# An antibody Fv against Group-specific protein

The starting design is an antibody Fv that holds the C-terminal tail of its target, Group-specific protein, between its two chains.

Target: MLKVQIDETEFQRLCRDRIADLVKEVEAELVFWDSAELKKRTCMSWNTIQELFFFDPRFPKRKIGSKWYFPARETRRFLEQWLIEQPML

Starting design: VH: QVQLVQSGAEVKKPGSSVKVSCKASGGTFSNAFLSWVRQAPGQGLEYLGYIFLPMDFSRYNQKFKGRVTITADKSTSTAYMELSSLRSEDTAVYYCARVPFGSGTSEDQNYWGQGTMVTVSS VL: DVVMTQSPLSLPVTLGQPASISCRSSQSLVNKYGKNLLYWFQQRPGQSPRRLIYKASNRDSGVPDRFSGSGSGTDFTLKISRVEAEDVGVYYCMQQISANPTFGQGTKLEIK

Computed backbone of the complex, before any changes:
């Protein structure tokens, strides 16, 4: 039986690096939200989104070709600020 | 009609934590803000924070920074408020309150739980 | 924090007579859309709070029309046109203009 000797310190570093890369890949996969993703994340219909905040000047919408895209981080920050302005009680 | 049922009264020692539950029935759980408010005996109302259920986004009163955590479990339609590092001045009735939000809801509705007495004593 | 000041703190009223409760805020409650983020709550003896009025003047569903809210900016009023026995309790105003909602100290309404 062949035994392989691995430096445990180096193996642990490689594992930590790979986990960090996988976390970054998951976070980076949603750089932009499309309209379907925006509806999913807010539990709102498109008509509701248009009535409440789509035309708010602070809302970070971008048109690429004929479709709307929403930068994920900026959109989440906008929604968090917009939420403060809604009745909570 | 939407009903909010909170967990039972608790007696806690200083320095410990308490976790109060608030179970919703009779409506869509996720389309709402769910807030926590407390009332010390003979005193007024004090806001603790909220969770916006669609985004799982929580925000807290700065007075309680680092001591309060508000979460929800959508599979059981239950929200939770945990208050850590308890002091005697945390003795109060803790209320959950729900404001419906999103498609198919109306701004003129507001629902409250029955309250949970938390007593902090040595 | 936005300070909310109610007056009076104790309000004895004869059944069938009107009642009026004042709420003042330390800063304007008008948001960028022109809405007054002022709310009124009722707490009957031994019960949970109940919202009566949202955004200064709008009644919640199921709130009797004898309750009305008015005011703008920093001065707000809750009126009960004819007090009934069931109206006994403590009334609170609350602001939501800031990230930290705050309540007034409460007005105890009693039947004399």
């Amino acid at each position: 039986m062949l035994k392989v000797q691995i430096d445990e310190t180096e193996f642990q570093r490689l594992c930590r690096d790979r986990i960090a890369d996988l976390v970054k890949e998951v976070e980076a996969e949603l750089v932009f939200w499309d309209s379907a993703e925006l509806k999913k994340r807010t539990c709102m219909s498109w008509n509701t989104i248009q009535e409440l905040f789509f035309f708010d000047p602070r809302f970070p919408k971008r048109k690429i070709g004929s479709k709307w895209y929403f930068p994920a981080r900026e959109t989440r920050r906008f929604l968090e600020q917009w939420l403060i302005e809604q009745p909570m009680l | 009609q939407v009903q909010l049922v909170q967990s039972g009264a608790e007696v806690k020692k200083p320095g410990s934590s308490v976790k109060v539950s608030c179970k919703a029935s009779g409506g869509t759980f996720s389309n709402a803000f769910l807030s926590w408010v407390r009332q010390a005996p003979g005193q007024g109302l004090e806001y603790l924070g909220y969770i916006f259920l669609p985004m799982d986004f929580s925000r807290y009163n700065q007075k309680f920074k680092g001591r309060v955590t508000i979460t929800a479990d959508k599979s059981t339609s239950t929200a939770y408020m945990e208050l850590s590092s308890l002091r005697s001045e945390d003795t109060a009735v803790y209320y959950c309150a729900r404001v419906p939000f999103g498609s198919g809801t109306s701004e003129d509705q507001n629902y409250w739980g029955q309250g949970t007495m938390v007593t902090v004593s040595s | 924090d936005v300070v909310m000041t109610q007056s009076p703190l104790s309000l004895p009223v004869t059944l069938g007579q009107p009642a009026s409760i004042s709420c003042r805020s330390s800063q304007s409650l008008v948001n960028k859309y022109g809405k007054n983020l002022l709310y009124w709550f009722q707490q009957r003896p031994g019960q949970s709070p109940r919202r009566l009025i949202y955004k200064a003047s709008n009644r919640d569903s199921g709130v009797p029309d004898r309750f009305s809210g008015s005011g703008s900016g920093t001065d707000f009023t809750l009126k009960i046109s004819r007090v009934e026995a069931e109206d006994v309790g403590v009334y609170y105003c609350m602001q939501q203009i800031s990230a930290n909602p705050t309540f007034g100290q409460g007005t105890k309404l009693e039947i004399k």

Numbering is sequential along each chain and follows no antibody scheme. Target Leu89 sits among framework residues of both chains, with Pro87 and Met88 held alongside. Heavy-chain loops cover the target's helix around Leu83 and its Thr42–Met44 stretch, while CDR-L1 meets charged target residues. All structures and binding effects here come from computer modelling, not measurement.

## The heavy-chain loops

Problem: How does heavy-chain Asp108→Thr, in CDR-H3, compare with the starting design, the initial running best?

Solution: It ranks lower. Asp108 has no stable target contact and the variant cannot be placed reliably, so contacts do not explain the drop.

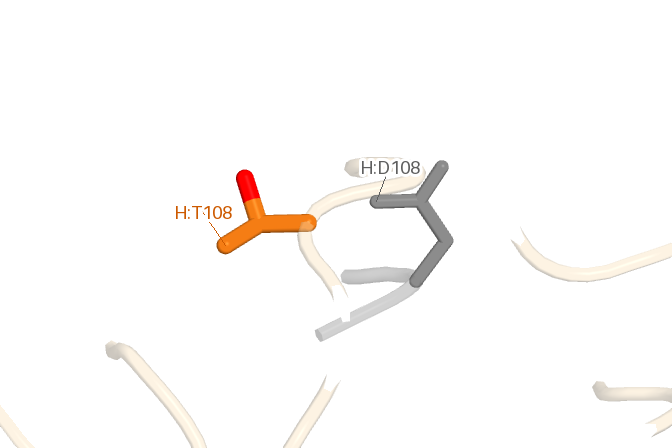
Heavy-chain Asp108→Thr, with the old side chain gray and the new one orange; target residues, blue in close-ups, are too distant to appear here. Throughout, dashed lines are the polar contacts of just the one model drawn; the text counts only contacts that most of the models share.

Problem: What does heavy-chain Met55→Val do in CDR-H2?

Solution: The predicted effect is negative. Met55 rests against target Leu79. The variant's placement is uncertain, but short, branched valine may lack methionine's reach.

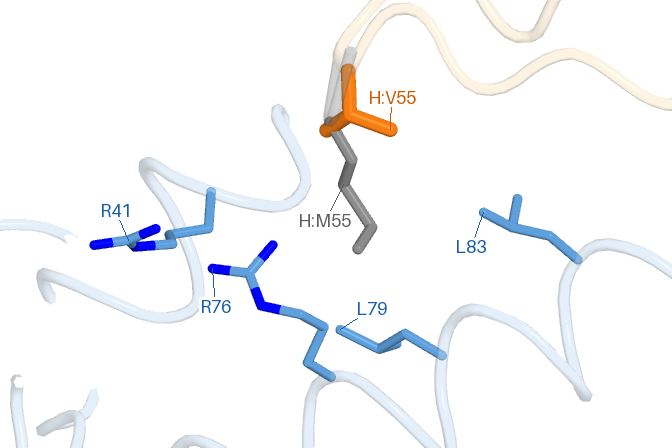
Heavy-chain Met55→Val with target Arg41, Arg76, Leu79 and Leu83.

Problem: How does heavy-chain Pro54→Tyr fare in the same loop?

Solution: This design ranks lower. Proline lies against target Thr42 and Cys43, whereas tyrosine yields no dependable arrangement. Proline's constrained backbone may shape the loop for this surface.

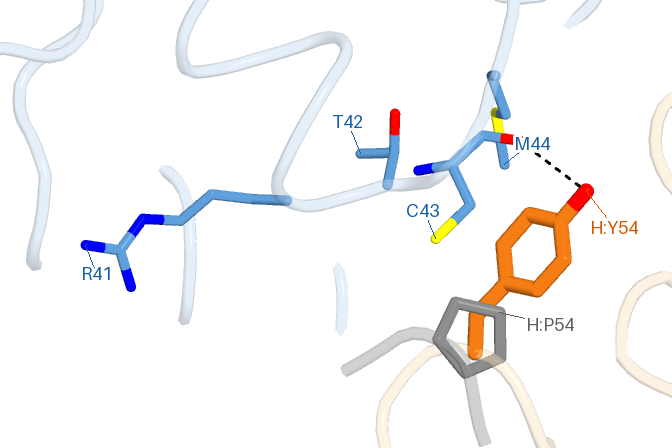
Heavy-chain Pro54→Tyr with target Arg41, Thr42, Cys43 and Met44.

Problem: What follows from the CDR-H2 charge reversal heavy-chain Arg59→Glu?

Solution: Its predicted effect is negative. Arg59 leans on target Ile84, a contact that shorter glutamate might miss. With the new geometry unresolved, length and charge cannot be separated.

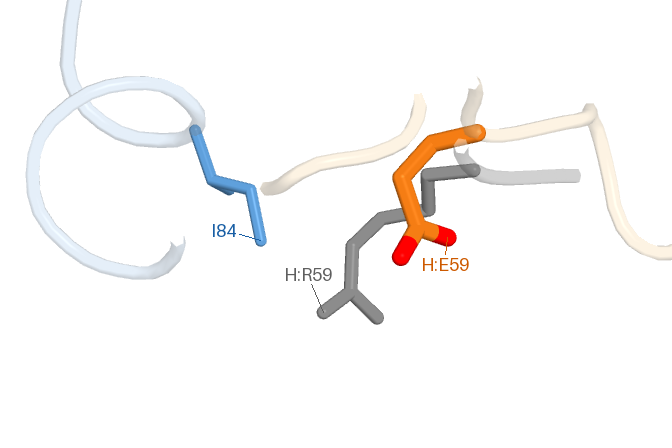
Heavy-chain Arg59→Glu with target Ile84.

## The tail pocket and neighbouring CDR-H2

Problem: Where does heavy-chain Val99→Ile, in CDR-H3, rank?

Solution: Lower than the running best. Valine touches target Met88 and Leu89. No reliable complex emerges with isoleucine, whose extra carbon may crowd the tail.

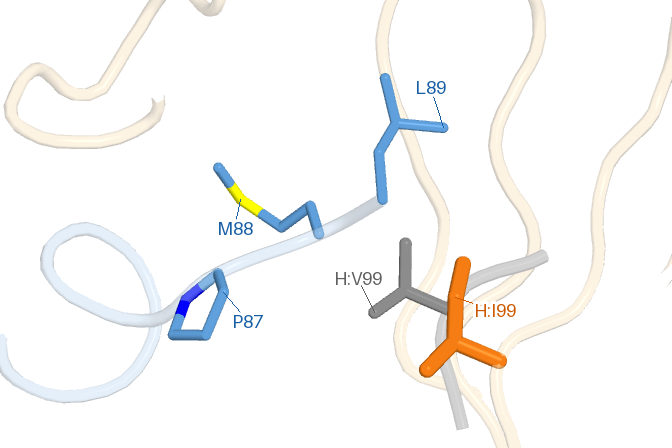
Heavy-chain Val99→Ile with target Pro87, Met88 and Leu89.

Problem: What happens with heavy-chain Ser35→Trp in CDR-H1?

Solution: The predicted effect is negative. Serine hydrogen-bonds to the backbone of target Met88 and touches Leu89. The variant's fit is uncertain, but tryptophan removes the hydroxyl and probably overfills the pocket.

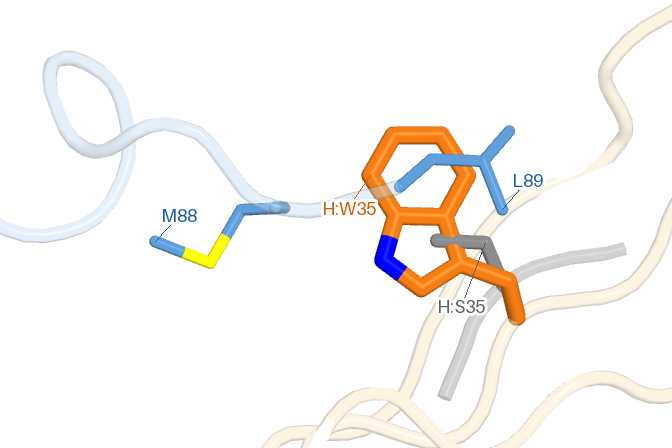
Heavy-chain Ser35→Trp with target Met88 and Leu89.

Problem: How does heavy-chain Phe52→Trp, in CDR-H2, compare?

Solution: It ranks far higher and becomes the running best, so later designs carry Trp52. Phenylalanine reaches only target Leu83, while tryptophan also reaches Thr42 and Met44, its larger ring apparently bridging the two surfaces. Heavy-chain Phe33 also gains contact with target Pro87, and heavy-chain Met55 with target Trp33 and Arg41.

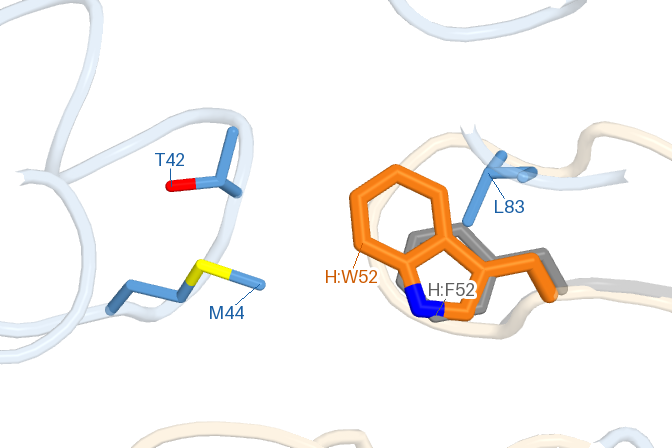
Heavy-chain Phe52→Trp with target Thr42, Met44 and Leu83.

Problem: With Trp52 nearby, what does heavy-chain Pro54→Val do?

Solution: The predicted effect is strongly negative. Proline's fit against target Thr42 and Cys43 gives way to an uncertain placement. Small valine and large tyrosine both fall short, suggesting that proline's ring matters more than size.

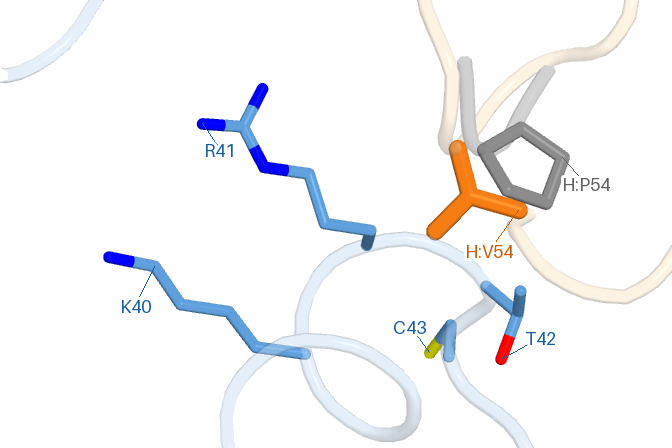
Heavy-chain Pro54→Val with target Lys40, Arg41, Thr42 and Cys43.

## The surfaces under CDR-H3 and CDR-H2

Problem: How does heavy-chain Gly104→Arg fare in CDR-H3?

Solution: It ranks far lower than the running best. Glycine makes no lasting contact. Arginine forms a salt bridge with target Glu51, and light-chain Ala99 picks up target Ile84. However, heavy-chain Ser103 loses its hydrogen bonds to target Ser45, and heavy-chain Met55 leaves target Trp33. The loop may need glycine's flexibility more than an added charge pair.

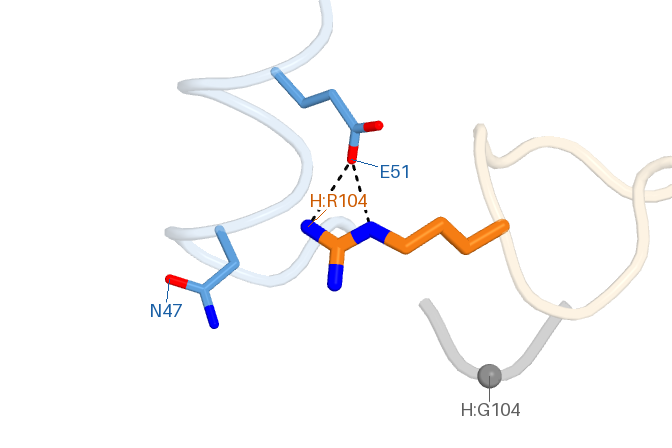
Heavy-chain Gly104→Arg with target Asn47 and Glu51, the old binder overlaid on the new pose.

Problem: What does heavy-chain Phe101→Ile do in that loop?

Solution: The predicted effect is roughly neutral, and the running best keeps Phe101. Phenylalanine contacts target Met44, Leu52, Trp82 and Gln86, while isoleucine contacts Trp82 and Leu83. The hydrogen bonds from heavy-chain Ser103 to target Ser45 disappear, but heavy-chain Asn31 now reaches target Met44. A smaller hydrophobic side chain seems adequate, perhaps because neighbours compensate.

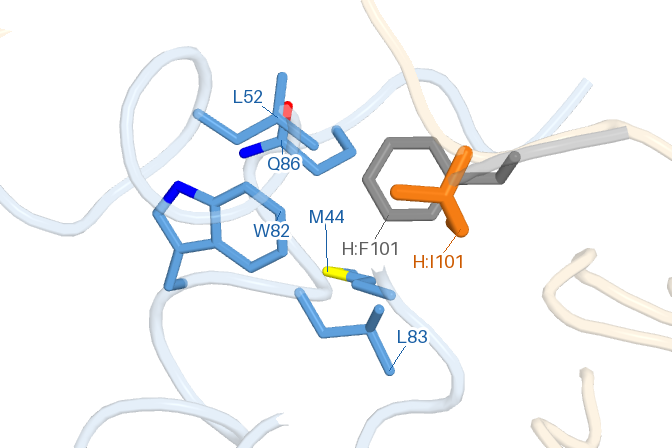
Heavy-chain Phe101→Ile with target Met44, Leu52, Trp82, Leu83 and Gln86.

Problem: Where does heavy-chain Ser103→Ala, also in CDR-H3, rank?

Solution: Far lower. Alanine still touches target Met44 but loses serine's hydrogen bonds to Ser45 and Thr48. Contacts around the tail shift too, with light-chain Gln96 releasing target Leu89. Since the previous design loses the Ser45 bonds at little cost, the Thr48 bond or the tail changes may matter more.

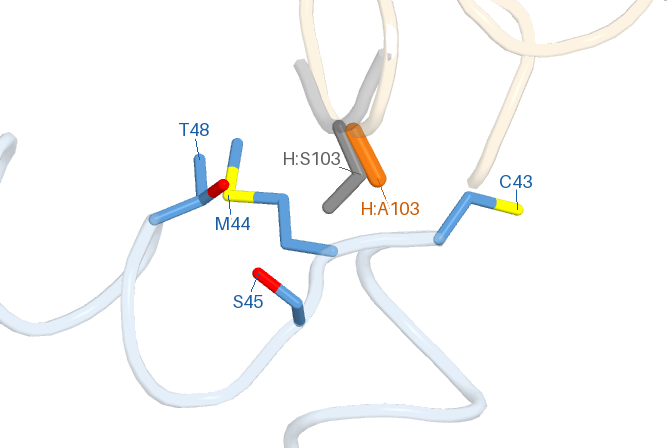
Heavy-chain Ser103→Ala with target Cys43, Met44, Ser45 and Thr48, the old binder overlaid on the new pose.

Problem: What follows from heavy-chain Phe57→Asp in CDR-H2?

Solution: A strongly negative effect is predicted. Phenylalanine lies along the target helix at Arg76, Leu79, Glu80 and Leu83. The variant has no trustworthy structure, but aspartate plausibly sacrifices hydrophobic cover and repels target Glu80.

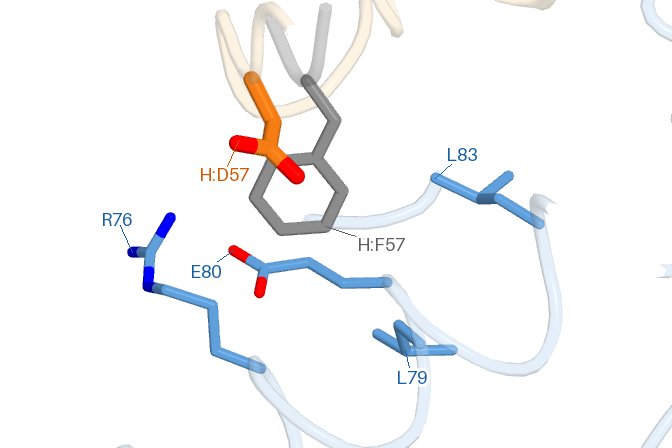
Heavy-chain Phe57→Asp with target Arg76, Leu79, Glu80 and Leu83.

Problem: Back in CDR-H3, how does heavy-chain Phe101→Gln compare?

Solution: This design ranks far lower. Phenylalanine covers the largely nonpolar target patch around Met44, Leu52 and Trp82, whereas glutamine leaves the complex poorly defined. Given that isoleucine is tolerated, the position appears to need hydrophobicity more than aromaticity.

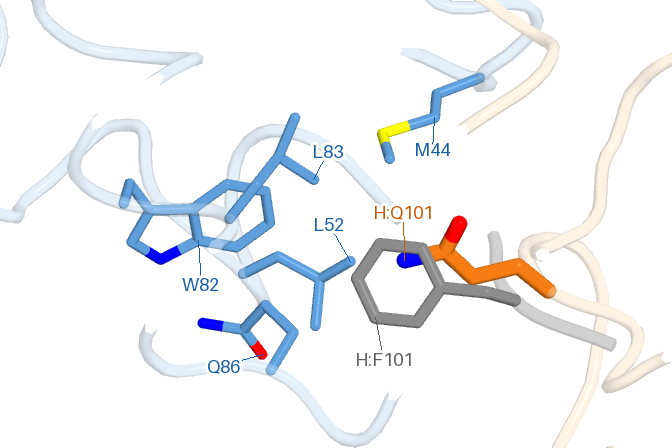
Heavy-chain Phe101→Gln, overlaid on the earlier design's pose, with target Met44, Leu52, Trp82, Leu83 and Gln86.

## CDR-L1 and CDR-H1 at the end of the helix

Problem: What happens with light-chain Lys32→Asn in CDR-L1?

Solution: The predicted effect is strongly negative. Lysine forms a salt bridge with target Glu85, which neutral asparagine only grazes, and light-chain Gln96 loses its packing against target Leu89. The bridge seems to outweigh any repulsion between lysine and nearby target Arg58.

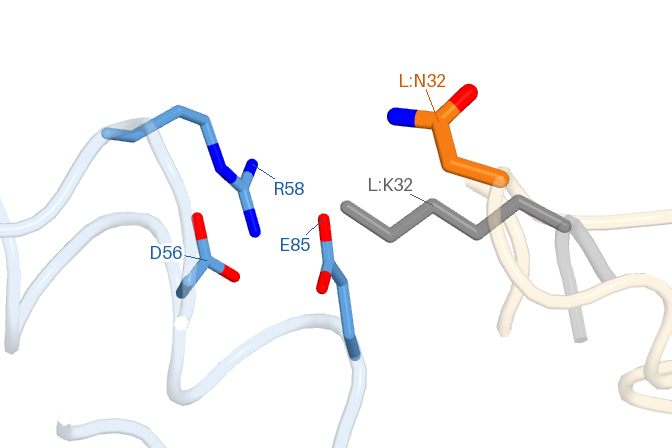
Light-chain Lys32→Asn with target Asp56, Arg58 and Glu85.

Problem: How does heavy-chain Phe33→Pro fare in CDR-H1?

Solution: It ranks higher and becomes the running best. Proline keeps contact with target Leu83 and Met88 but gives up Gln86 and Pro87. Heavy-chain Tyr50 gains target Leu83 and Ile84, and heavy-chain Phe101 also reaches Leu83. Heavy-chain Tyr47, Arg59 and Ser103 lose their contacts with target Met88, Ile84 and the Ser45 backbone, respectively. Compact proline may let its neighbours close around the helix, outweighing those losses.

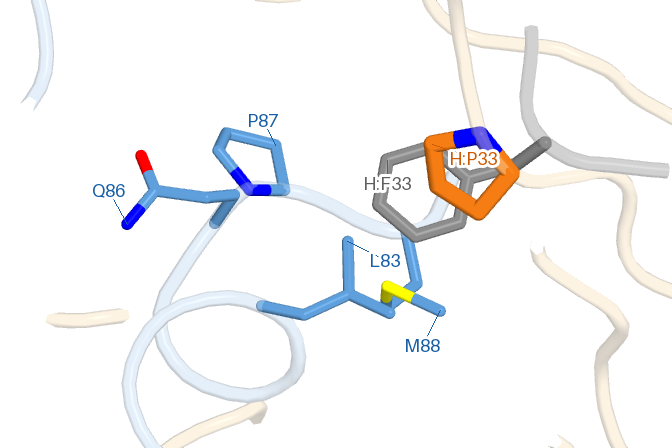
Heavy-chain Phe33→Pro with target Leu83, Gln86, Pro87 and Met88.

## The whole interface

The overall best design carries heavy-chain Phe52→Trp and Phe33→Pro. It ranks far higher than the start, and its interface is predicted with moderate confidence.

Final design: VH: QVQLVQSGAEVKKPGSSVKVSCKASGGTFSNAPLSWVRQAPGQGLEYLGYIWLPMDFSRYNQKFKGRVTITADKSTSTAYMELSSLRSEDTAVYYCARVPFGSGTSEDQNYWGQGTMVTVSS VL: DVVMTQSPLSLPVTLGQPASISCRSSQSLVNKYGKNLLYWFQQRPGQSPRRLIYKASNRDSGVPDRFSGSGSGTDFTLKISRVEAEDVGVYYCMQQISANPTFGQGTKLEIK

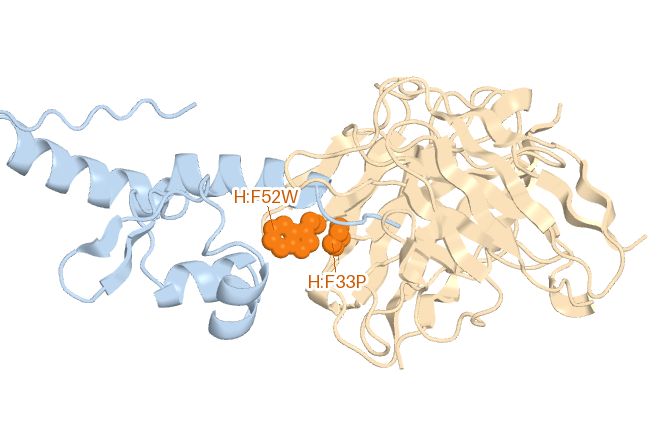
The final complex, with the target pale blue, the binder pale orange and the side chains from heavy-chain Phe33→Pro and Phe52→Trp as orange spheres.

The predictions favor hydrophobic cover around target Leu83, extending to Thr42 and Met44. On the heavy chain, that means broad Trp52, compact Pro33 and Pro54, long Met55, nonpolar Phe57 and a hydrophobic residue at 101. They also favor small heavy-chain Ser35 and Val99 beside the target's tail, and positive light-chain Lys32 opposite target Glu85.

Heavy-chain Arg59, Ser103, Gly104 and Asp108 are each preferred to the one replacement tried, although none holds a steady target contact in the final model. The predictions argue against crowding the tail pocket, putting polar side chains on the hydrophobic patches, or adding a salt bridge at the expense of the surrounding fit.